# Shaping a minibinder for Abitram

The starting design is a 63-residue minibinder that rests its first and third helices against the target, the protein Abitram from Boreoeutheria. All structures here are computed, and every verdict on binding is a prediction drawn from a modeled interface, not a measurement.

Target sequence: MANEPETPVAASAAEPAVPSLVDRYFTRWYKADVKGKLCQDHCILQHSNRICVTLLSGSHVVLQSGKAIKSISYQISTNCSRLQNKVSGKFKRGAQFLTELAPLCKIYCSDGEEYTISSCVRGRLMEVNENILHKPSILQEKPSTEGYIAVVLPKFEESKSITEGLLTQKQYEEVMVQRINATTATS

Starting design: MNYFSEDMDDDEIVIYLILALMGGPSYEWKKELYEILKKQEDSFNPEQKSMLEDLKKIIEEEQ

A model of the two together, with the target as the first chain:
Amino acid sequence: MANEPETPVAASAAEPAVPSLVDRYFTRWYKADVKGKLCQDHCILQHSNRICVTLLSGSHVVLQSGKAIKSISYQISTNCSRLQNKVSGKFKRGAQFLTELAPLCKIYCSDGEEYTISSCVRGRLMEVNENILHKPSILQEKPSTEGYIAVVLPKFEESKSITEGLLTQKQYEEVMVQRINATTATS
Amino acid sequence: MNYFSEDMDDDEIVIYLILALMGGPSYEWKKELYEILKKQEDSFNPEQKSMLEDLKKIIEEEQ
Repeated sequence: MANEPETPVAASAAEPAVPSLVDRYFTRWYKADVKGKLCQDHCILQHSNRICVTLLSGSHVVLQSGKAIKSISYQISTNCSRLQNKVSGKFKRGAQFLTELAPLCKIYCSDGEEYTISSCVRGRLMEVNENILHKPSILQEKPSTEGYIAVVLPKFEESKSITEGLLTQKQYEEVMVQRINATTATS
Repeated sequence: MNYFSEDMDDDEIVIYLILALMGGPSYEWKKELYEILKKQEDSFNPEQKSMLEDLKKIIEEEQ
């Protein structure tokens, strides 16, 4: 039976390496070595209307083979849970305000290591991903989509400055190259 | 159960479209979002219309 070979590569919805819908609507930004912690890298998706989504970078240490996640918690301290964020109305009343280094969640790995995920975006917390609490494997399987950490809404006036401390995709790739070079410099 | 108000502001509309396109919520959640947003489609800018069309395709593929 004759095949229909007319599927363009760019139109394939089953492309496993890059989520094409996400890249259609977002610019990717990166923060490497967050809080000085080597390879604890974040990706920030920025929409043109200023909305940002905090993700782990695919290079984050938690996403590497051999790491098993035991649990994830949005309880930041005794008095602060990102799950108790309330947002109502046009002025987003009740939304928690995040500084750039504000913690969003903690990831507890089976090896006893604990990883704190920071916002990297200053603004109002709009959403957290409750699904990763119930199925933490989503974070590792689909970190750029279903495994997102939080949605943050910067103030309109600050939308241009949000990315000043972040790396472009090209700059982040250069960081990754430098890490490889540093690792192999004496071999 | 109704997941959404028809009084959603522009930020909420874009946030929910983003979440739907990222594949997080259930089929029923996405379907209700589409039905509500379809009613106000004429007020959307071209990008919002594109996101809504992508949501429609996702819903049809999940059926």

On binder helix 1, Val14, Ile15, Ile18, Leu19 and Met22 cover a largely hydrophobic strand surface that includes target Phe26, His47, Ile51, Met126, Tyr148 and Val151. Near the start of that helix, binder Asp9 and Asp11 face the basic target residues Arg50 and Lys92. On helix 3, binder Glu47, Ser50, Met51 and Asp54 gather around target Tyr25.

Each step alters the working design, the best so far, and is compared with it.

## 1. Val14Thr

What happens when Val14Thr puts a hydroxyl on helix 1?

The variant scores above the start and becomes the working design. Valine touches target His47 and Ile51; the similarly shaped threonine keeps only Ile51, while binder Leu19 gains target Val151. These small shifts do not clearly explain the gain.

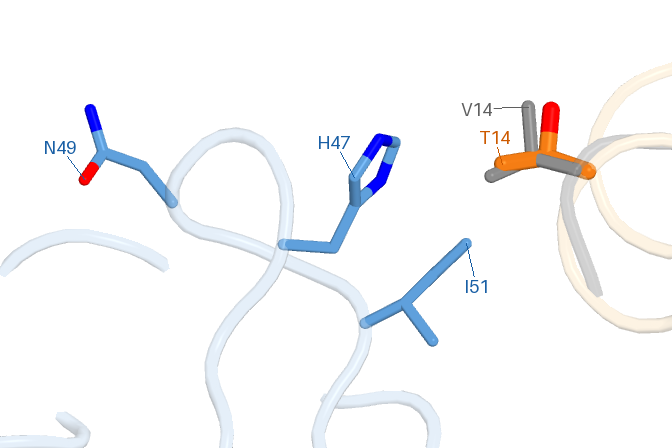
Binder Val14Thr, with the old side chain gray, the new one orange, and target His47, Asn49 and Ile51 blue. Only one of the repeated predictions is pictured each time, with dashes for its possible hydrogen bonds; the text follows the consensus of the predictions, so the two can differ.

## 2. Ile18Trp

How does the middle of helix 1 respond to Ile18Trp?

Predicted binding is far weaker, so Ile18 stays. Isoleucine nestles against target Phe26, His47 and Ile51. Tryptophan keeps Phe26 but otherwise turns to target Val53, Tyr148 and Val151. Binder Leu19 and Met22 lose contacts, including Met22's backbone hydrogen bond to target Glu146, suggesting that the large ring crowds its neighbors.

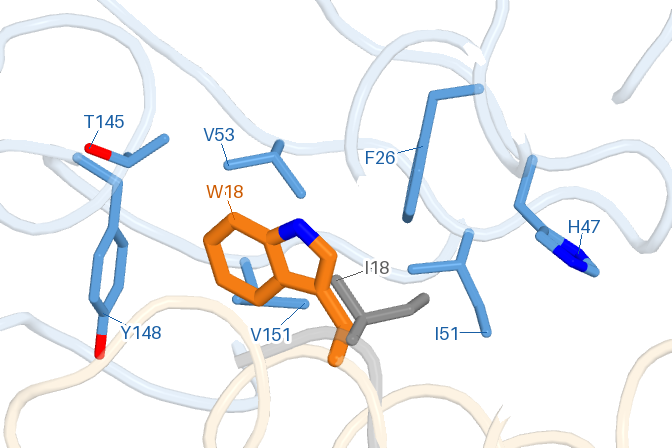
Binder Ile18Trp among target Phe26, His47, Ile51, Val53, Tyr148 and Val151.

## 3. Asp9Asn/Ile18Val

What follows from Asp9Asn/Ile18Val, which neutralizes a loop residue and shortens a helical one?

The pair scores below the working design and is dropped. Binder position 9 loses its salt bridge to target Lys92, and position 18 no longer reaches target Ile51. Either loss could matter, and new contacts between binder Tyr16 and target Arg93 do not compensate.

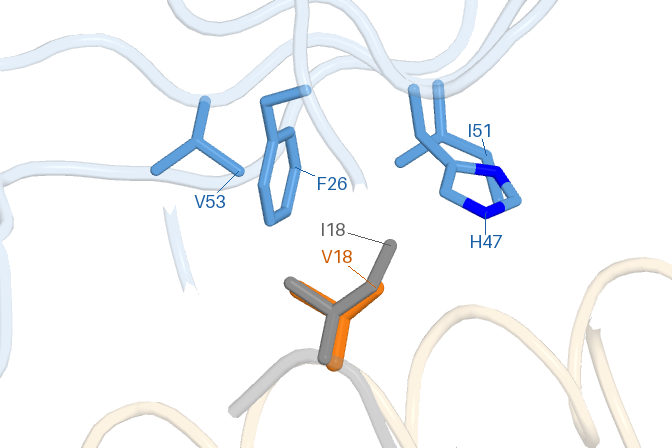
Binder Ile18Val beside target Phe26, His47, Ile51 and Val53.

## 4. Met22Leu/Glu47Val

Met22Leu/Glu47Val changes both interface helices: how does it fare?

Predicted binding is stronger, and both substitutions are carried forward. Leucine keeps methionine's contacts with target Thr145 and Tyr148 and its backbone bond to Glu146, though here it misses Val53. Binder Val47 stays against target Tyr25, giving up glutamate's hydrogen bonds to His47 and Ser48, while binder Met51 gains target His47. A less polar interface may help, but neither substitution can be credited alone.

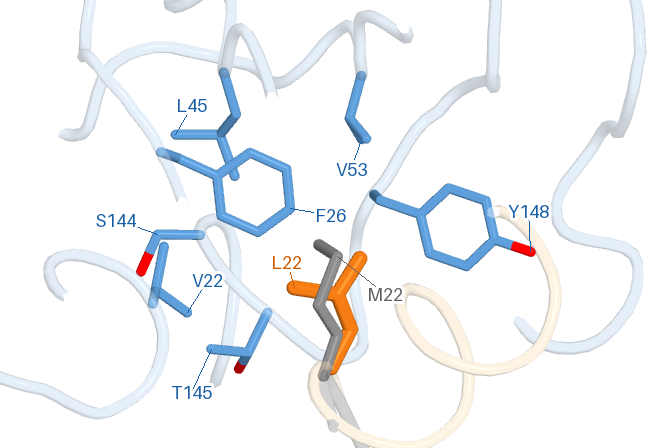
Binder Met22Leu near target Val53, Thr145 and Tyr148.

## 5. Val47Arg/Asp54Arg

What do the two positive charges of Val47Arg/Asp54Arg do on helix 3?

This variant scores far below the working design and is discarded. Binder position 47 leaves target Tyr25 for Ser48, and position 54 exchanges its salt bridge with target Arg24 for a close approach of like charges. Binder Ser50 and Met51 also lose some contact with target Tyr25. Repulsion and disturbed packing are both plausible causes.

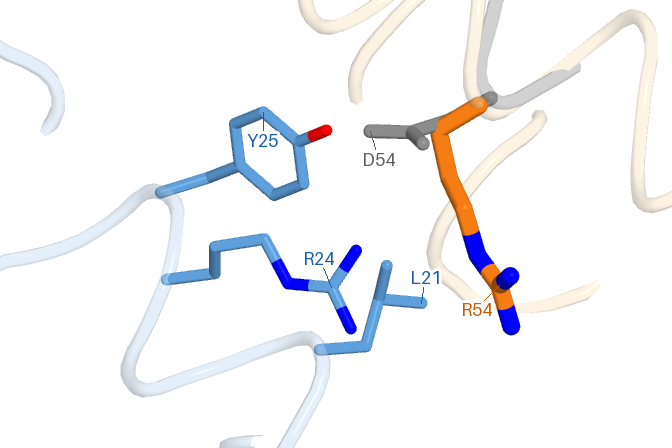
Binder Asp54Arg with target Leu21, Arg24 and Tyr25.

## 6. Asp9Thr/Leu22Asn

What comes of the two small polar side chains in Asp9Thr/Leu22Asn?

Predicted binding is much weaker, and neither is kept. The variant cannot be placed reliably on the target, so its contacts are unknown. Threonine lacks the charge that paired with target Lys92, and asparagine is probably a poor replacement for leucine against target Thr145 and Tyr148.

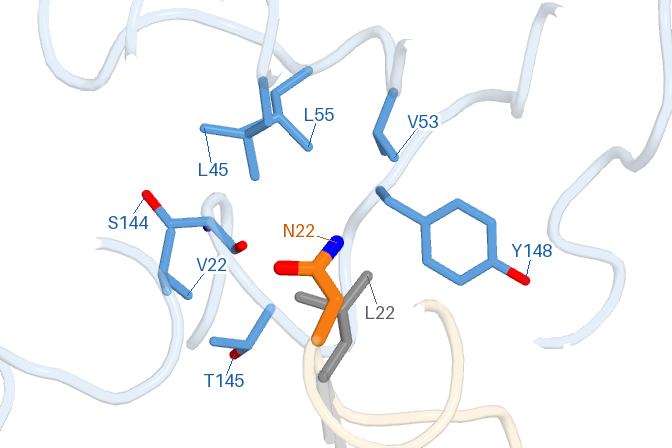
Binder Leu22Asn with target Val53, Thr145 and Tyr148.

## 7. Leu22Asp/Val47Ile

How does Leu22Asp/Val47Ile, adding an acid to helix 1 and a little bulk to helix 3, compare?

It scores far below the working design and is set aside. Again the model settles on no trustworthy arrangement. Burying a charge where leucine met target Thr145 and Tyr148 seems costlier than enlarging the valine beside target Tyr25, but the effects are not separated.

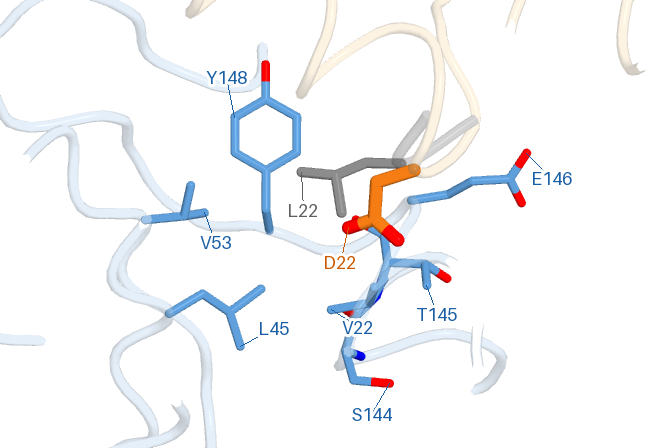
Binder Leu22Asp, overlaid on the earlier design's pose, near target Thr145, Glu146 and Tyr148.

## 8. Ile15Trp

What does a large ring do earlier in helix 1, with Ile15Trp?

Predicted binding is about the same, and Ile15 remains. Tryptophan keeps target Met126 and Val151 and trades Ile51 for Glu127. Binder Thr14 gains target His47 and Asn49, while binder Asp11 loses target Lys92. There appears to be more room here than at position 18.

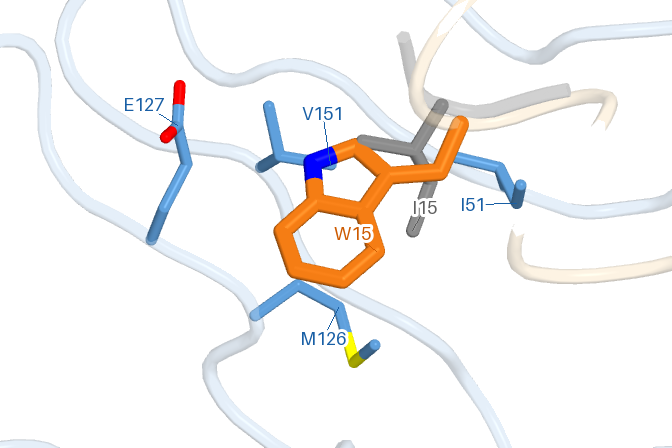
Binder Ile15Trp among target Ile51, Met126, Glu127 and Val151.

## 9. Gly23Lys

Does Gly23Lys, in the loop after helix 1, make a difference?

The variant scores about level with the working design and is not adopted. Glycine only grazes target Glu146, whereas lysine lies against it, though without a salt bridge. Binder Thr14 gains target His47 and binder Asp11 loses target Lys92, so the changes may cancel.

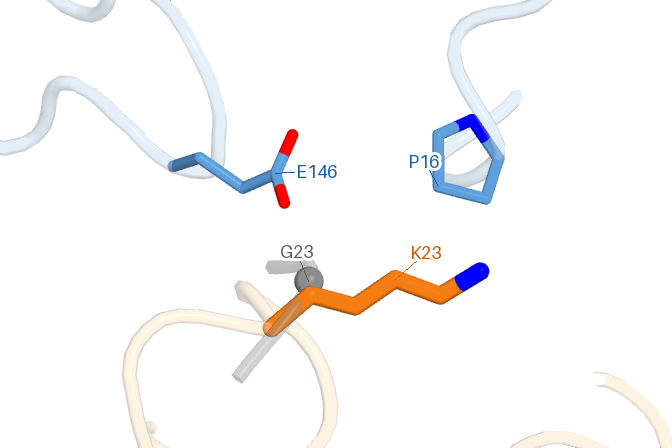
Binder Gly23Lys with target Pro16 and Glu146.

## 10. Asp54Ile

What if Asp54Ile makes helix 3 more hydrophobic?

Predicted binding is weaker, so Asp54 stays. Isoleucine still touches target Leu21 and Tyr25, but cannot form aspartate's salt bridge to Arg24 or hydrogen bond to Tyr25. Binder Ser50 also loses its backbone bond to that tyrosine, and binder Asp11 parts from target Lys92. Together with step 5, this suggests that the acid supplies something packing cannot.

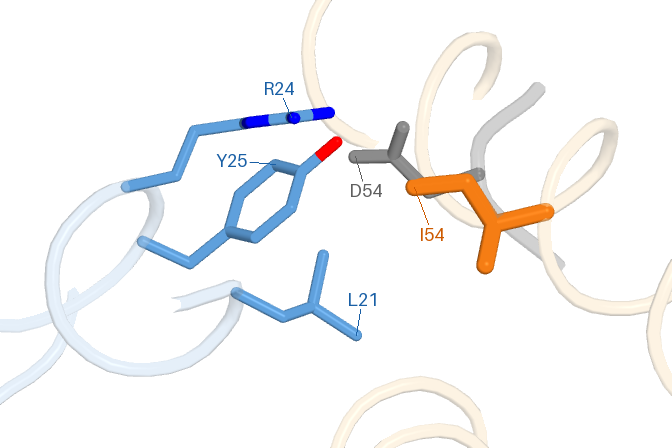
Binder Asp54Ile beside target Leu21, Arg24 and Tyr25.

## 11. Leu19Phe

How does the aromatic substitution Leu19Phe fare on helix 1?

It scores far below the working design and is dropped. Phenylalanine retains leucine's contacts with target Glu127 and Tyr148 and adds Val151. The contacts do not explain the fall, although the rigid ring may fit awkwardly.

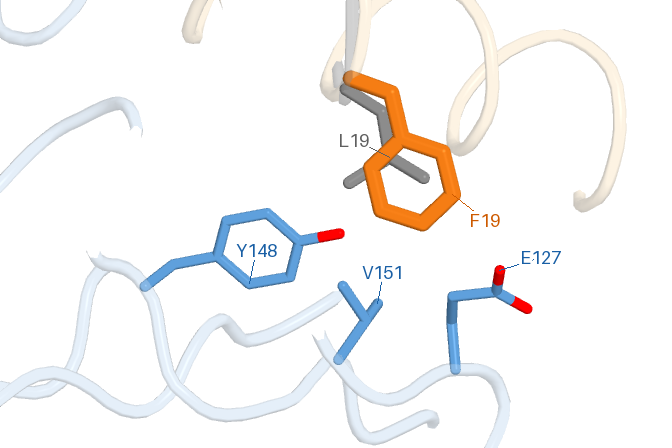
Binder Leu19Phe with target Glu127, Tyr148 and Val151.

## 12. Ile18Val/Asn45Val

What is the effect of two new valines, Ile18Val/Asn45Val?

Weaker binding is predicted, and the working design stands. Binder position 18 again loses target Ile51, while loop position 45 gives up a faint contact with target Asn49, which binder Thr14 now touches. The echo of step 3 points toward Ile18Val, though it is never tried alone.

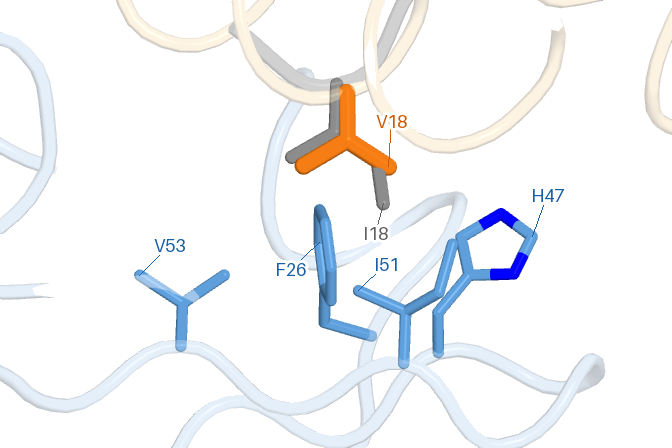
Binder Ile18Val among target Phe26, His47, Ile51 and Val53.

## 13. Asp10Glu

Does lengthening an acid at the start of helix 1, Asp10Glu, matter?

Predicted binding is essentially unchanged, and Asp10 is retained. Both side chains merely brush target Asn49, as befits a position at the rim of the interface.

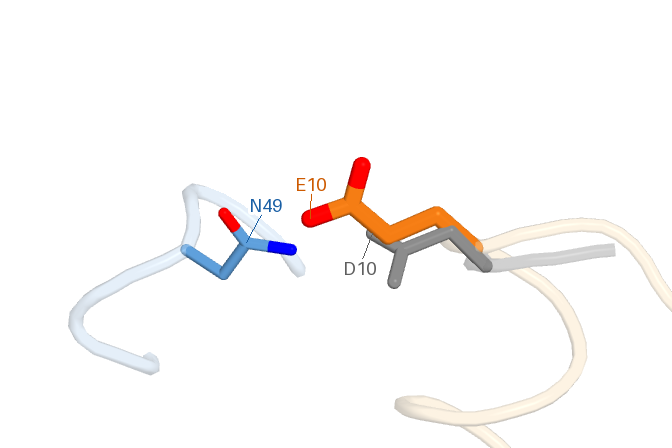
Binder Asp10Glu beside target Asn49.

## 14. Leu19Ile/Pro25Gln

What happens when Leu19Ile/Pro25Gln alters helix 1 and the following loop?

The pair scores above the working design and replaces it. Isoleucine keeps target Glu127 and Tyr148 and adds Val151. Glutamine, like proline, skims target Asn131, and it also lightly touches Tyr148. New hydrogen bonds join binder Tyr16 to target Glu127 and the binder Gly24 backbone to target Asn131, while binder Thr14 gains target His47.

Phenylalanine also reached target Val151, so that contact alone is an unlikely explanation. Isoleucine's shape, a loop freed from proline, or both may be responsible.

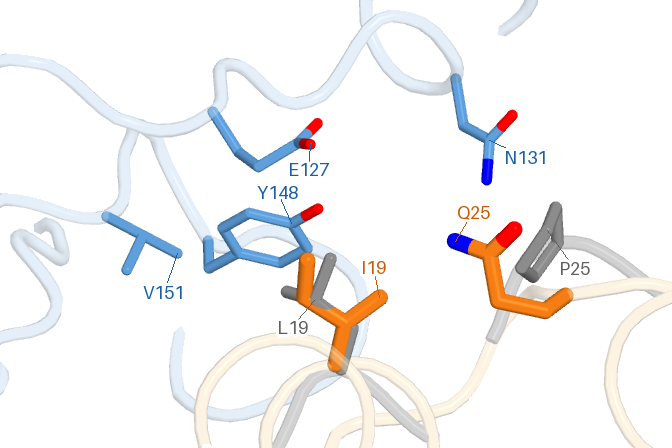
Binder Leu19Ile/Pro25Gln with target Glu127, Asn131, Tyr148 and Val151.

## 15. Asp11Asn

What does removing a helix 1 charge with Asp11Asn do?

The two designs score about alike, so Asp11 stays. Asparagine keeps target Leu153 but loses the salt bridge to target Arg50 and the contact with Lys92. That bridge seems to contribute little, perhaps because water competes for both charges.

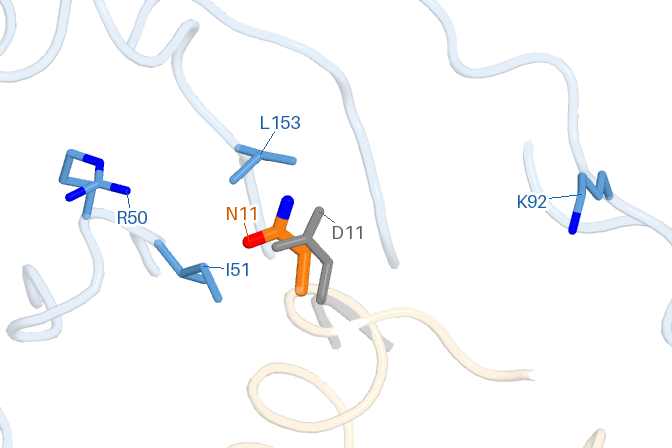
Binder Asp11Asn near target Arg50, Lys92 and Leu153.

## 16. Asn45Asp/Glu53Gln

How does Asn45Asp/Glu53Gln, adding a loop charge and removing one from helix 3, compare?

Predicted binding hardly moves, and neither substitution is kept. Binder position 45 remains at the fringe of target Asn49, and position 53 has no lasting target contact in either form. Binder Asp11 slips away from target Lys92 without evident cost.

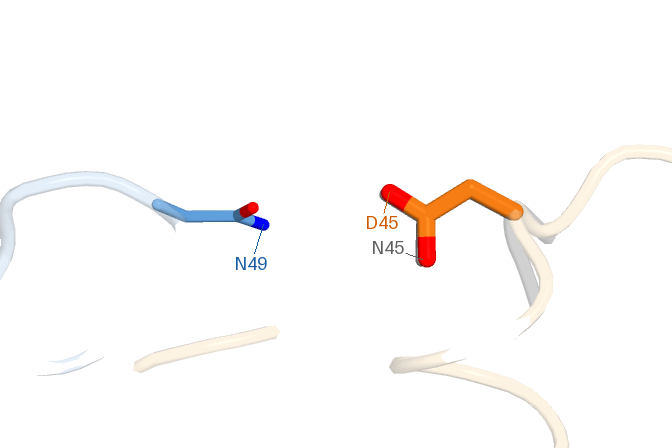
Binder Asn45Asp beside target Asn49.

## 17. Asn2Lys/Ile58Met

What results from Asn2Lys/Ile58Met, near the binder's two ends?

It scores on a par with the working design, which is retained. Binder position 2 makes no stable target contact before or after, and methionine loses only isoleucine's glancing touch on target Leu21.

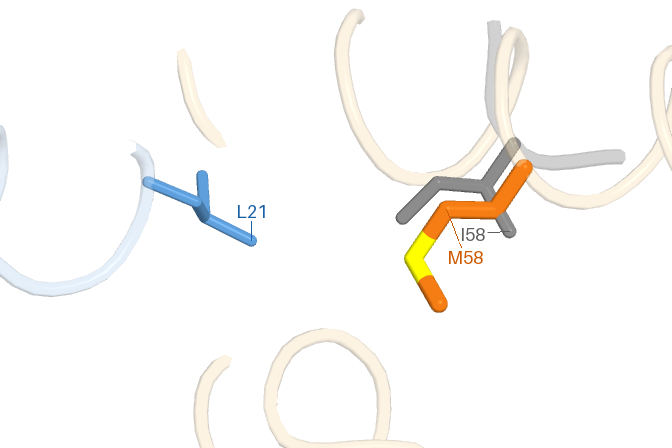
Binder Ile58Met with target Leu21.

## The resulting design

The best design is the one from step 14, carrying Val14Thr/Leu19Ile/Met22Leu/Pro25Gln/Glu47Val. It scores far above the start, and its interface is predicted with confidence.

Final design: MNYFSEDMDDDEITIYLIIALLGGQSYEWKKELYEILKKQEDSFNPVQKSMLEDLKKIIEEEQ

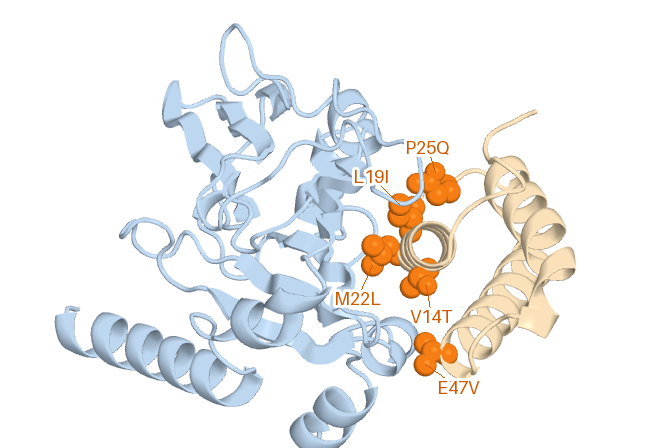
The final complex, with the target pale blue, the binder pale orange and side chains that differ from the start as orange spheres.

## What Abitram wants from a binder

The predictions favor medium-sized, branched side chains along helix 1. Binder Thr14, Ile15 and Ile18 surround target Ile51, binder Ile19 meets target Tyr148 and Val151, and binder Leu22 lies against target Val53, Thr145 and Tyr148 while bonding to the Glu146 backbone. Hydrogen bonds from binder Tyr16 and Gly24 border this patch, with Gln25 favored in combination with Ile19.

On helix 3, they favor enclosing target Tyr25 with nonpolar Val47 and Met51, a hydrogen-bonding Ser50, and an Asp54 that also pairs with target Arg24. Binder Asp9 is prudent to keep opposite target Lys92, although its role is never isolated. The substitutions tried at binder positions 2, 10, 11, 15, 23, 53 and 58 make little predicted difference.

The predictions disfavor tryptophan at binder position 18, phenylalanine at 19 and loss of the acid at 54. Paired substitutions also argue, less directly, against shortening Ile18, placing a polar or charged residue at 22, or putting arginine at 47.